# Mutating a minibinder against Sphingomonas 4a-hydroxytetrahydrobiopterin dehydratase

Target, 4a-hydroxytetrahydrobiopterin dehydratase from Sphingomonas: MDIPDGWAASADGKAIDKSFAFADFSEAFGFLTRVAMHAEKIDHHPEFTSVWNKVDFRLTSHDASGVTDRDAALARAIDKLAGQ

Starting minibinder: SEERRERRWRRAERAFIQALVKHQDELLEEVEEADIIEFVEKLGDAKDADEAEEERDEFVEYLRENVTNENIVDDFEDALNRLVDALAEYLEQ

Computed backbone of the complex, before any changes:
Amino acid sequence: MDIPDGWAASADGKAIDKSFAFADFSEAFGFLTRVAMHAEKIDHHPEFTSVWNKVDFRLTSHDASGVTDRDAALARAIDKLAGQ
Amino acid sequence: SEERRERRWRRAERAFIQALVKHQDELLEEVEEADIIEFVEKLGDAKDADEAEEERDEFVEYLRENVTNENIVDDFEDALNRLVDALAEYLEQ
Repeated sequence: MDIPDGWAASADGKAIDKSFAFADFSEAFGFLTRVAMHAEKIDHHPEFTSVWNKVDFRLTSHDASGVTDRDAALARAIDKLAGQ
Repeated sequence: SEERRERRWRRAERAFIQALVKHQDELLEEVEEADIIEFVEKLGDAKDADEAEEERDEFVEYLRENVTNENIVDDFEDALNRLVDALAEYLEQ
């Protein structure tokens, strides 16, 4: 299982985390919306917190009590959406 | 205060995302993802409360014209009212 660059394991090793900051609110809001819609398409959702230009994600697979390939796939998708 | 506006925004944004996730499969049978994203971008670019309210009203009308399940439209209208209220408070600063 390959975790993308910039994602960090949580203290208990059961999740991976990454924070994103954008130039303004509009970019952050559009990004979060795109992530949410993609997550629904693959039926795998991140935990998130968002304030204006900043979005924080935590990925974990509840049914596996830890990080799986689905988390890695979602992390890669989030990174790709952030690059757009 | 800025902290109160941030909490209000976070709650409203989460409610909008939750409504989107809840209804996405059925919604996308009748509307385009691109139209949803266009609305989100236009709302994010609103310069004042009047523009934010206008974007909300246009999107709600778009949903009422295209979406068969009125419960979906009602859920979105509720979430969008809270979202626009939170954004309008920020824009008036």

All structures and changes in binding described here were computed, not measured.

## Round 1: W9F, A12D, D25A

Together, W9F, A12D and D25A were computed to be favorable, and the variant became the incumbent. On binder helix 1, F9 kept the tryptophan's contacts with target F25 and W52 but lost F29. D25A removed a negative charge near target E40, plausibly easing repulsion, while position 12 made no stable contact before or after.

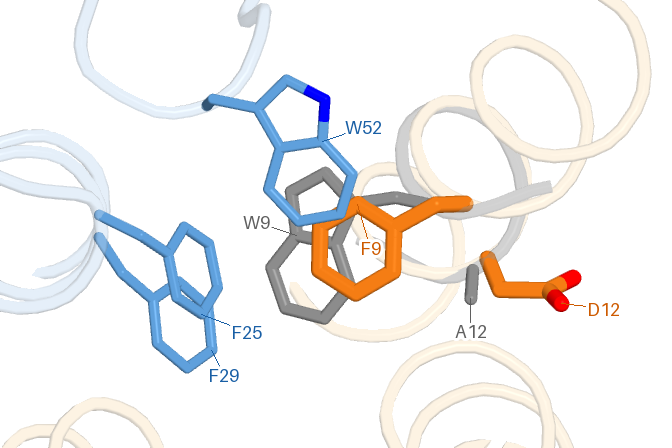
W9F and A12D with target F25, F29 and W52, showing old side chains in gray, new ones in orange and target residues in blue. These views use one predicted model apiece and draw its polar contacts as dashes; only those that persist from model to model count as bonds in the text.

## Round 2: E6I, F16Y, Y90P

With E6I, F16Y and Y90P, the modelled interaction got much weaker. The variant could not be placed reliably. In the incumbent, E6 lay against target V51 and W52, F16 against F29, and Y90 against W52. Proline may have disturbed binder helix 4, and the hydroxyl of Y16 may have suited its nonpolar neighbor poorly.

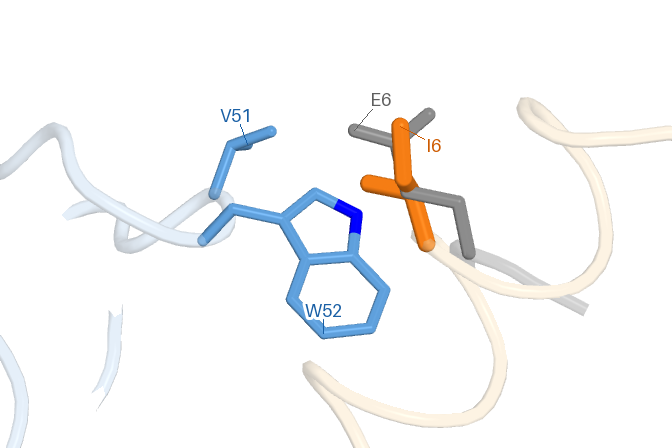
E6I with target V51 and W52.

## Round 3: F16L, E33Q, D45N

F16L, E33Q and D45N were computed to be strongly unfavorable. L16 still touched target F29, and N45 kept the hydrogen bond to target S26. On binder helix 2, Q33 reduced a salt bridge with target K41 to a hydrogen bond. Binder I17 also traded target T33 and F48 for F29, suggesting that helix 1 sat differently.

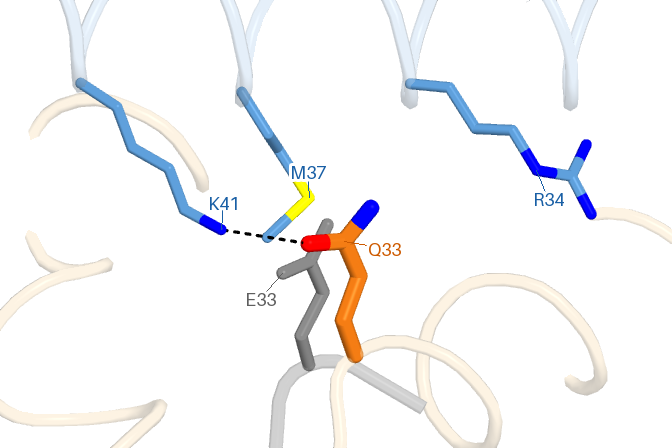
E33Q with target R34, M37 and K41.

## Round 4: E13Q, R14A, V40I

The modelled interaction weakened sharply with E13Q, R14A and V40I. Q13 stayed against target F29 and L32 but lost the hydrogen bond to S50. A14 gave up the arginine's contact with target F48, including a backbone hydrogen bond. I40 met target F29 and T33 as valine had. These contacts did not establish which mutation was costly.

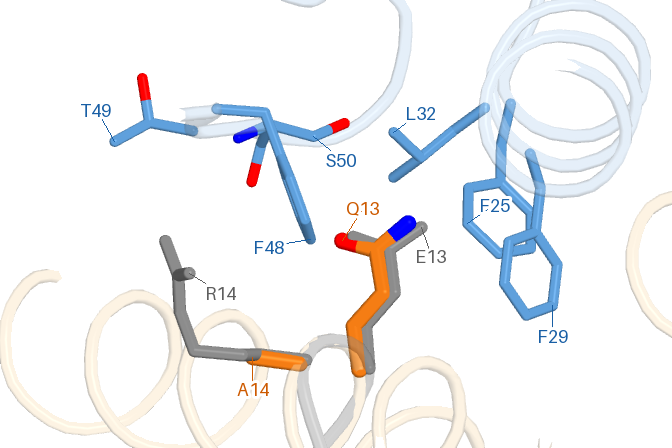
E13Q and R14A with target F25, F29, L32, F48, T49 and S50.

## Round 5: E13M, L20Y, L28W

Combining E13M, L20Y and L28W was computed to be highly unfavorable, and no trustworthy binding arrangement emerged. Methionine could not supply the hydrogen bond from binder E13 to target S50. Both leucines had rested on target M37, where larger aromatic rings may have been hard to accommodate.

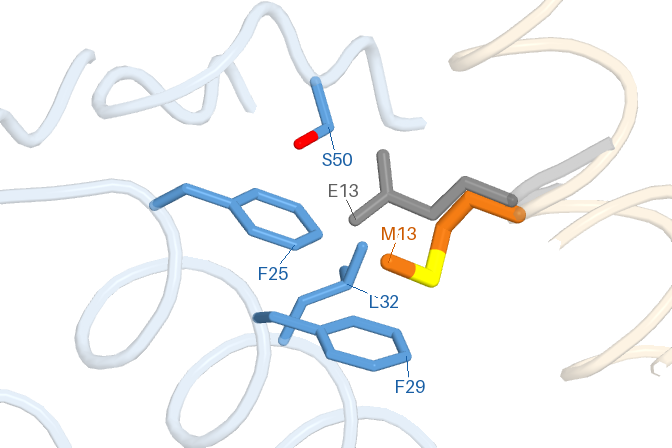
E13M, laid onto the earlier design's pose, with target F25, F29, L32 and S50.

## Round 6: E13Q, Y62F, L83F

E13Q, Y62F and L83F made the modelled interaction stronger and were carried forward. On binder helix 4, F83 reached target F25 as well as F29, plausibly filling that aromatic patch better than leucine. Binder F9 gained target V51, while position 62 on helix 3 had no lasting target contact. Q13 again lacked the bond to target S50, so that bond was evidently dispensable here.

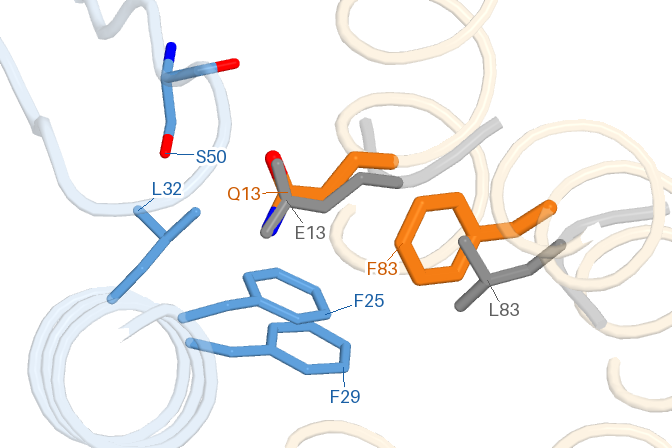
E13Q and L83F with target F25, F29, L32 and S50.

## Round 7: Q13N, E41R, D45E

A much weaker modelled interaction followed Q13N, E41R and D45E. The shorter N13 hydrogen-bonded to target S50 but left F29 and L32. R41 made a backbone hydrogen bond with target S26, but the charge reversal removed the salt bridge to target R34. E45 only grazed S26, which aspartate had hydrogen-bonded.

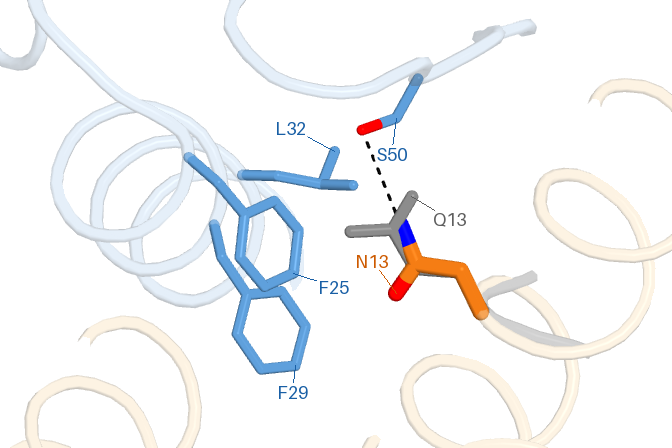
Q13N with target F25, F29, L32 and S50.

## Round 8: Q13D, I17V, G44V

Q13D, I17V and G44V were computed to be very unfavorable, leaving the binder's placement uncertain. Aspartate put a short, charged side chain where glutamine had met target F29 and L32. Valine shortened binder I17, which had touched target L32, T33 and F48. Binder G44 had skimmed target F25, S26 and F29, perhaps leaving little room for a branched residue.

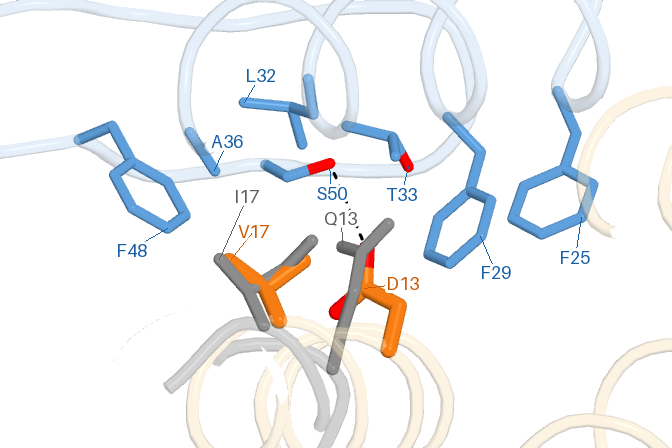
I17V and Q13D with target F25, F29, L32, T33, A36, F48 and S50.

## Round 9: I17V, L28D, F83W

The modelled interaction again got far weaker with I17V, L28D and F83W, and no dependable complex was predicted. Besides trimming I17, this set placed a charge at binder position 28, at the fringe of target M37, and enlarged the ring facing target F25 and F29. Two poor results cast suspicion on I17V without isolating it.

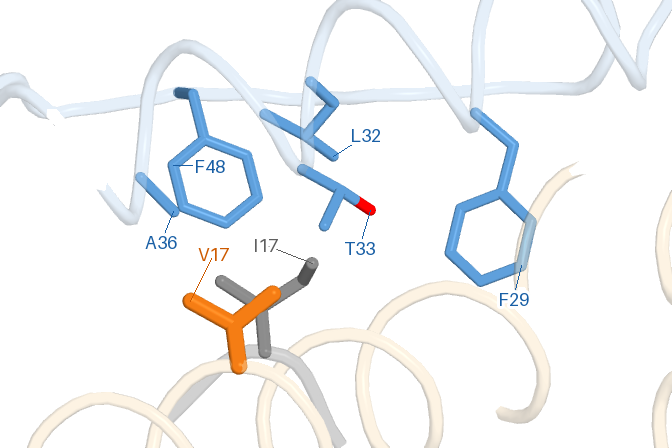
I17V with target F29, L32, T33, A36 and F48.

## Round 10: R10P, E41A, L87M

R10P, E41A and L87M were computed to be unfavorable. P10 lost the arginine's contact with target V51 and may have strained binder helix 1. A41 could not form the salt bridge to target R34, and M87 lost the leucine's contact with target F25. A new hydrogen bond from binder Q13 to target S50 apparently did not compensate.

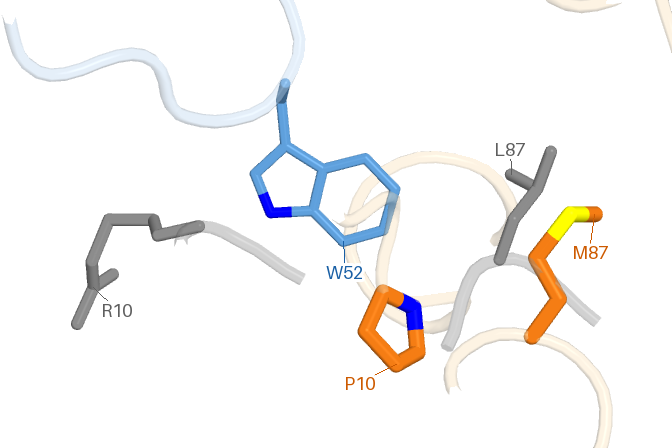
R10P and L87M with target W52, the old binder laid onto the new pose.

## Round 11: F9L, Q13F, V40I

With F9L, Q13F and V40I, the modelled interaction became considerably weaker. L9 lost the ring's contacts with target F25, V51 and W52, a likely cost. F13 and I40 kept their predecessors' partners, but binder F16 came away from target F29 and binder I17 from target L32, perhaps displaced by the added bulk.

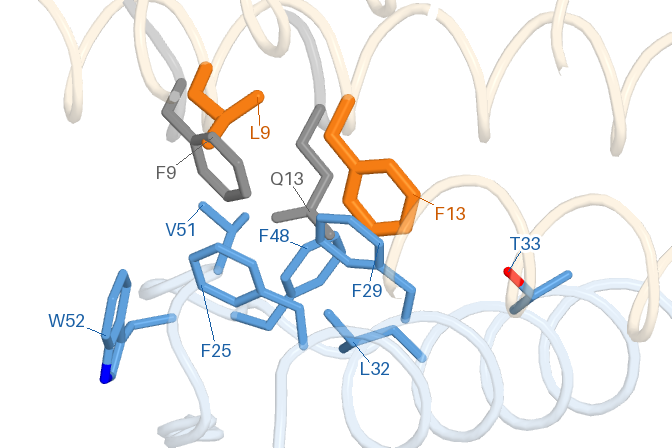
Q13F and F9L with target F25, F29, L32, T33, F48, V51 and W52.

## Round 12: R10A, R14A, A19V

R10A, R14A and A19V were computed to be favorable, giving a new incumbent. A10 only brushed target T49, S50 and V51, while A14 touched target F48 without the arginine's hydrogen bond. Position 19 made no stable target contact. The contacts did not explain the gain, though small, helix-favoring alanines may sit well against this strand. With E13Q and R14A both now accepted, suspicion for round 4 shifted toward V40I.

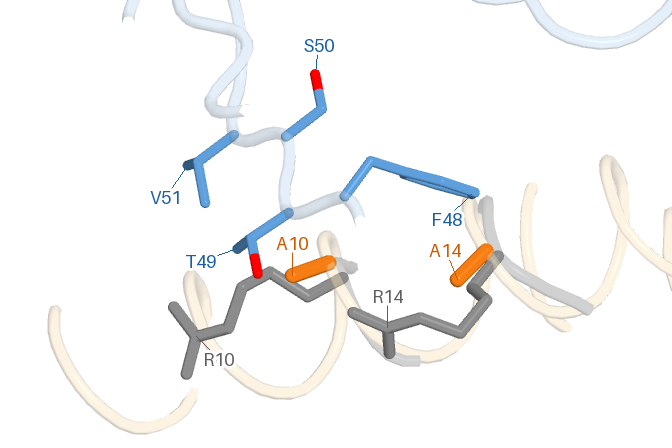
R10A and R14A with target F48, T49, S50 and V51.

## Round 13: I17W, I37Y, L87F

I17W, I37Y and L87F weakened the modelled interaction. W17 added target F29 and A36 to the isoleucine's partners and hydrogen-bonded to T33. Y37 reached target M37 as well as R34, and F87 kept target F25 and W52. However, binder E6 and F9 both lost target V51, and binder Q13 traded target L32 for F25, so the larger rings may have shifted helix 1.

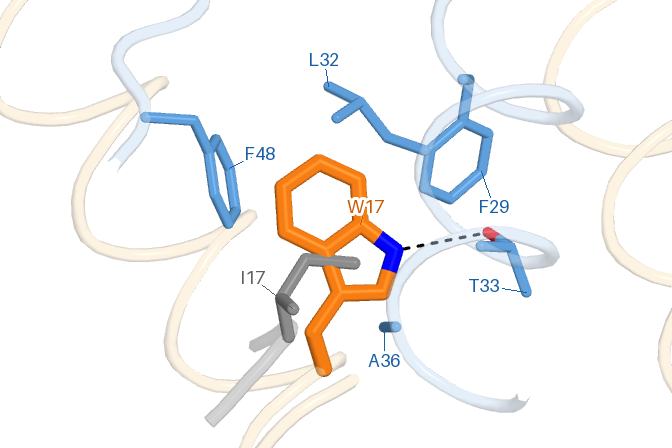
I17W with target F29, L32, T33, A36 and F48.

## Round 14: A10R, A14S, F83Y

The set A10R, A14S and F83Y was computed to be markedly unfavorable. R10 regained contact with target V51, but binder F9 lost it. The polar S14 scarcely reached target F48. Y83 kept target F29 and lost F25, suggesting that a hydroxyl fitted this aromatic patch poorly.

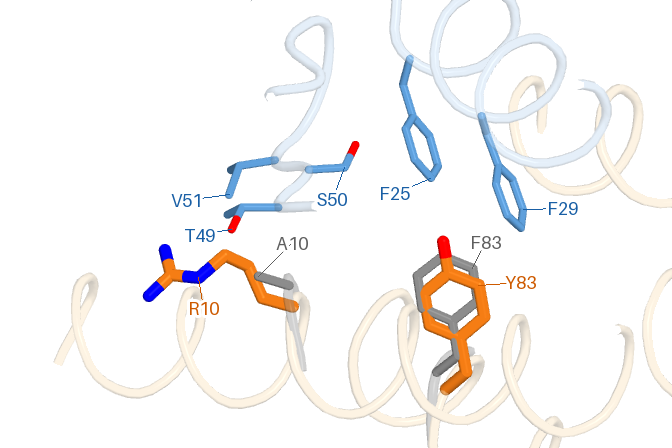
A10R and F83Y with target F25, F29, T49, S50 and V51.

## Round 15: V21A, G44A, F83I

V21A, G44A and F83I left the modelled interaction much weaker. A21 lost target A36 and retained only a glancing contact with target E40, while I83 lost target F25. A44 pressed more closely on target F25, S26 and F29 than glycine had, but its methyl group may have held binder helix 2 away.

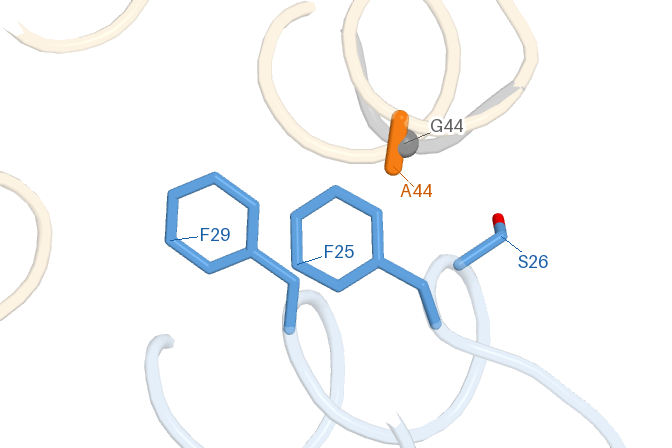
G44A with target F25, S26 and F29.

## Round 16: I17G, L28I, V40A

I17G, L28I and V40A were computed to be strongly unfavorable, with no reliable docking of the binder. Glycine removed the side chain that had met target L32, T33 and F48, and alanine shortened the one against target F29 and T33. Together they probably hollowed out the nonpolar center of the interface. Binder L28 had been only marginally in contact with target M37.

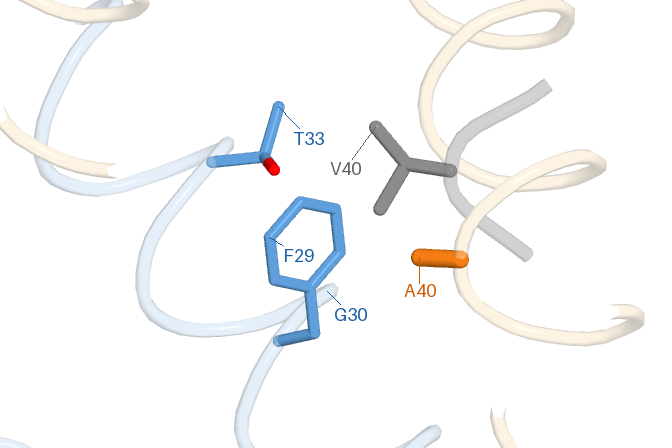
V40A with target F29, G30 and T33.

## Round 17: E6L, V21I, I37Q

The modelled interaction got weaker with E6L, V21I and I37Q. L6 kept target V51, and I21 kept target A36 while exchanging E40 for H45. Q37 made only faint contacts where isoleucine had rested against target R34. Binder E41 also lost its salt bridge to R34, hinting that I37 helped position that arginine, and binder Q13 lost target F29.

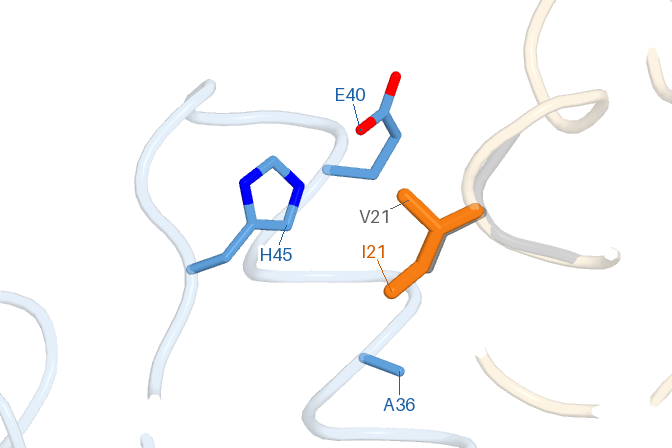
V21I with target A36, E40 and H45.

## The final design and what this target wants

The best design was the incumbent from round 12, carrying W9F, R10A, A12D, E13Q, R14A, A19V, D25A, Y62F and L83F. Its interface was predicted with confidence, and its modelled interaction was much stronger than the starting design's.

Final minibinder: SEERRERRFARDQAAFIQVLVKHQAELLEEVEEADIIEFVEKLGDAKDADEAEEERDEFVEFLRENVTNENIVDDFEDALNRFVDALAEYLEQ

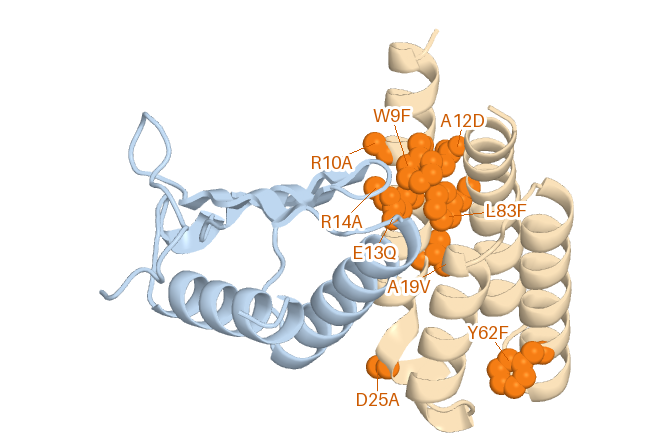
The final complex, with the target in pale blue, the binder in pale orange and side chains that differ from the start as orange spheres.

Because mutations came in sets, preferences at single positions remained inferences. The predictions favored covering the target's F25, F29 and W52 patch with phenylalanines at binder positions 9, 16 and 83, supported by L43, L87, Y90 and L91. At the center they favored moderately sized side chains: binder Q13 against target F29 and L32, I17 against L32, T33 and F48, and V40 against F29 and T33. Binder L20, V21, Q24 and I36 covered the stretch around target A36, M37 and E40.

Small residues were favored at close approaches, with alanine at binder positions 10 and 14 beside the target's F48 to V51 strand and glycine at 44. Around the rim, the favored design paired binder E33 with target K41, E41 with R34 and D45 with S26, kept I37 against R34, and had no acid at position 25 near target E40.

The predictions disfavored sets that put proline in a binder helix, shrank or enlarged I17 or V40, replaced F16 or F83, added a side chain at G44, or broke the salt bridges. Extra contacts from a bulkier residue did not by themselves make a stronger predicted binder.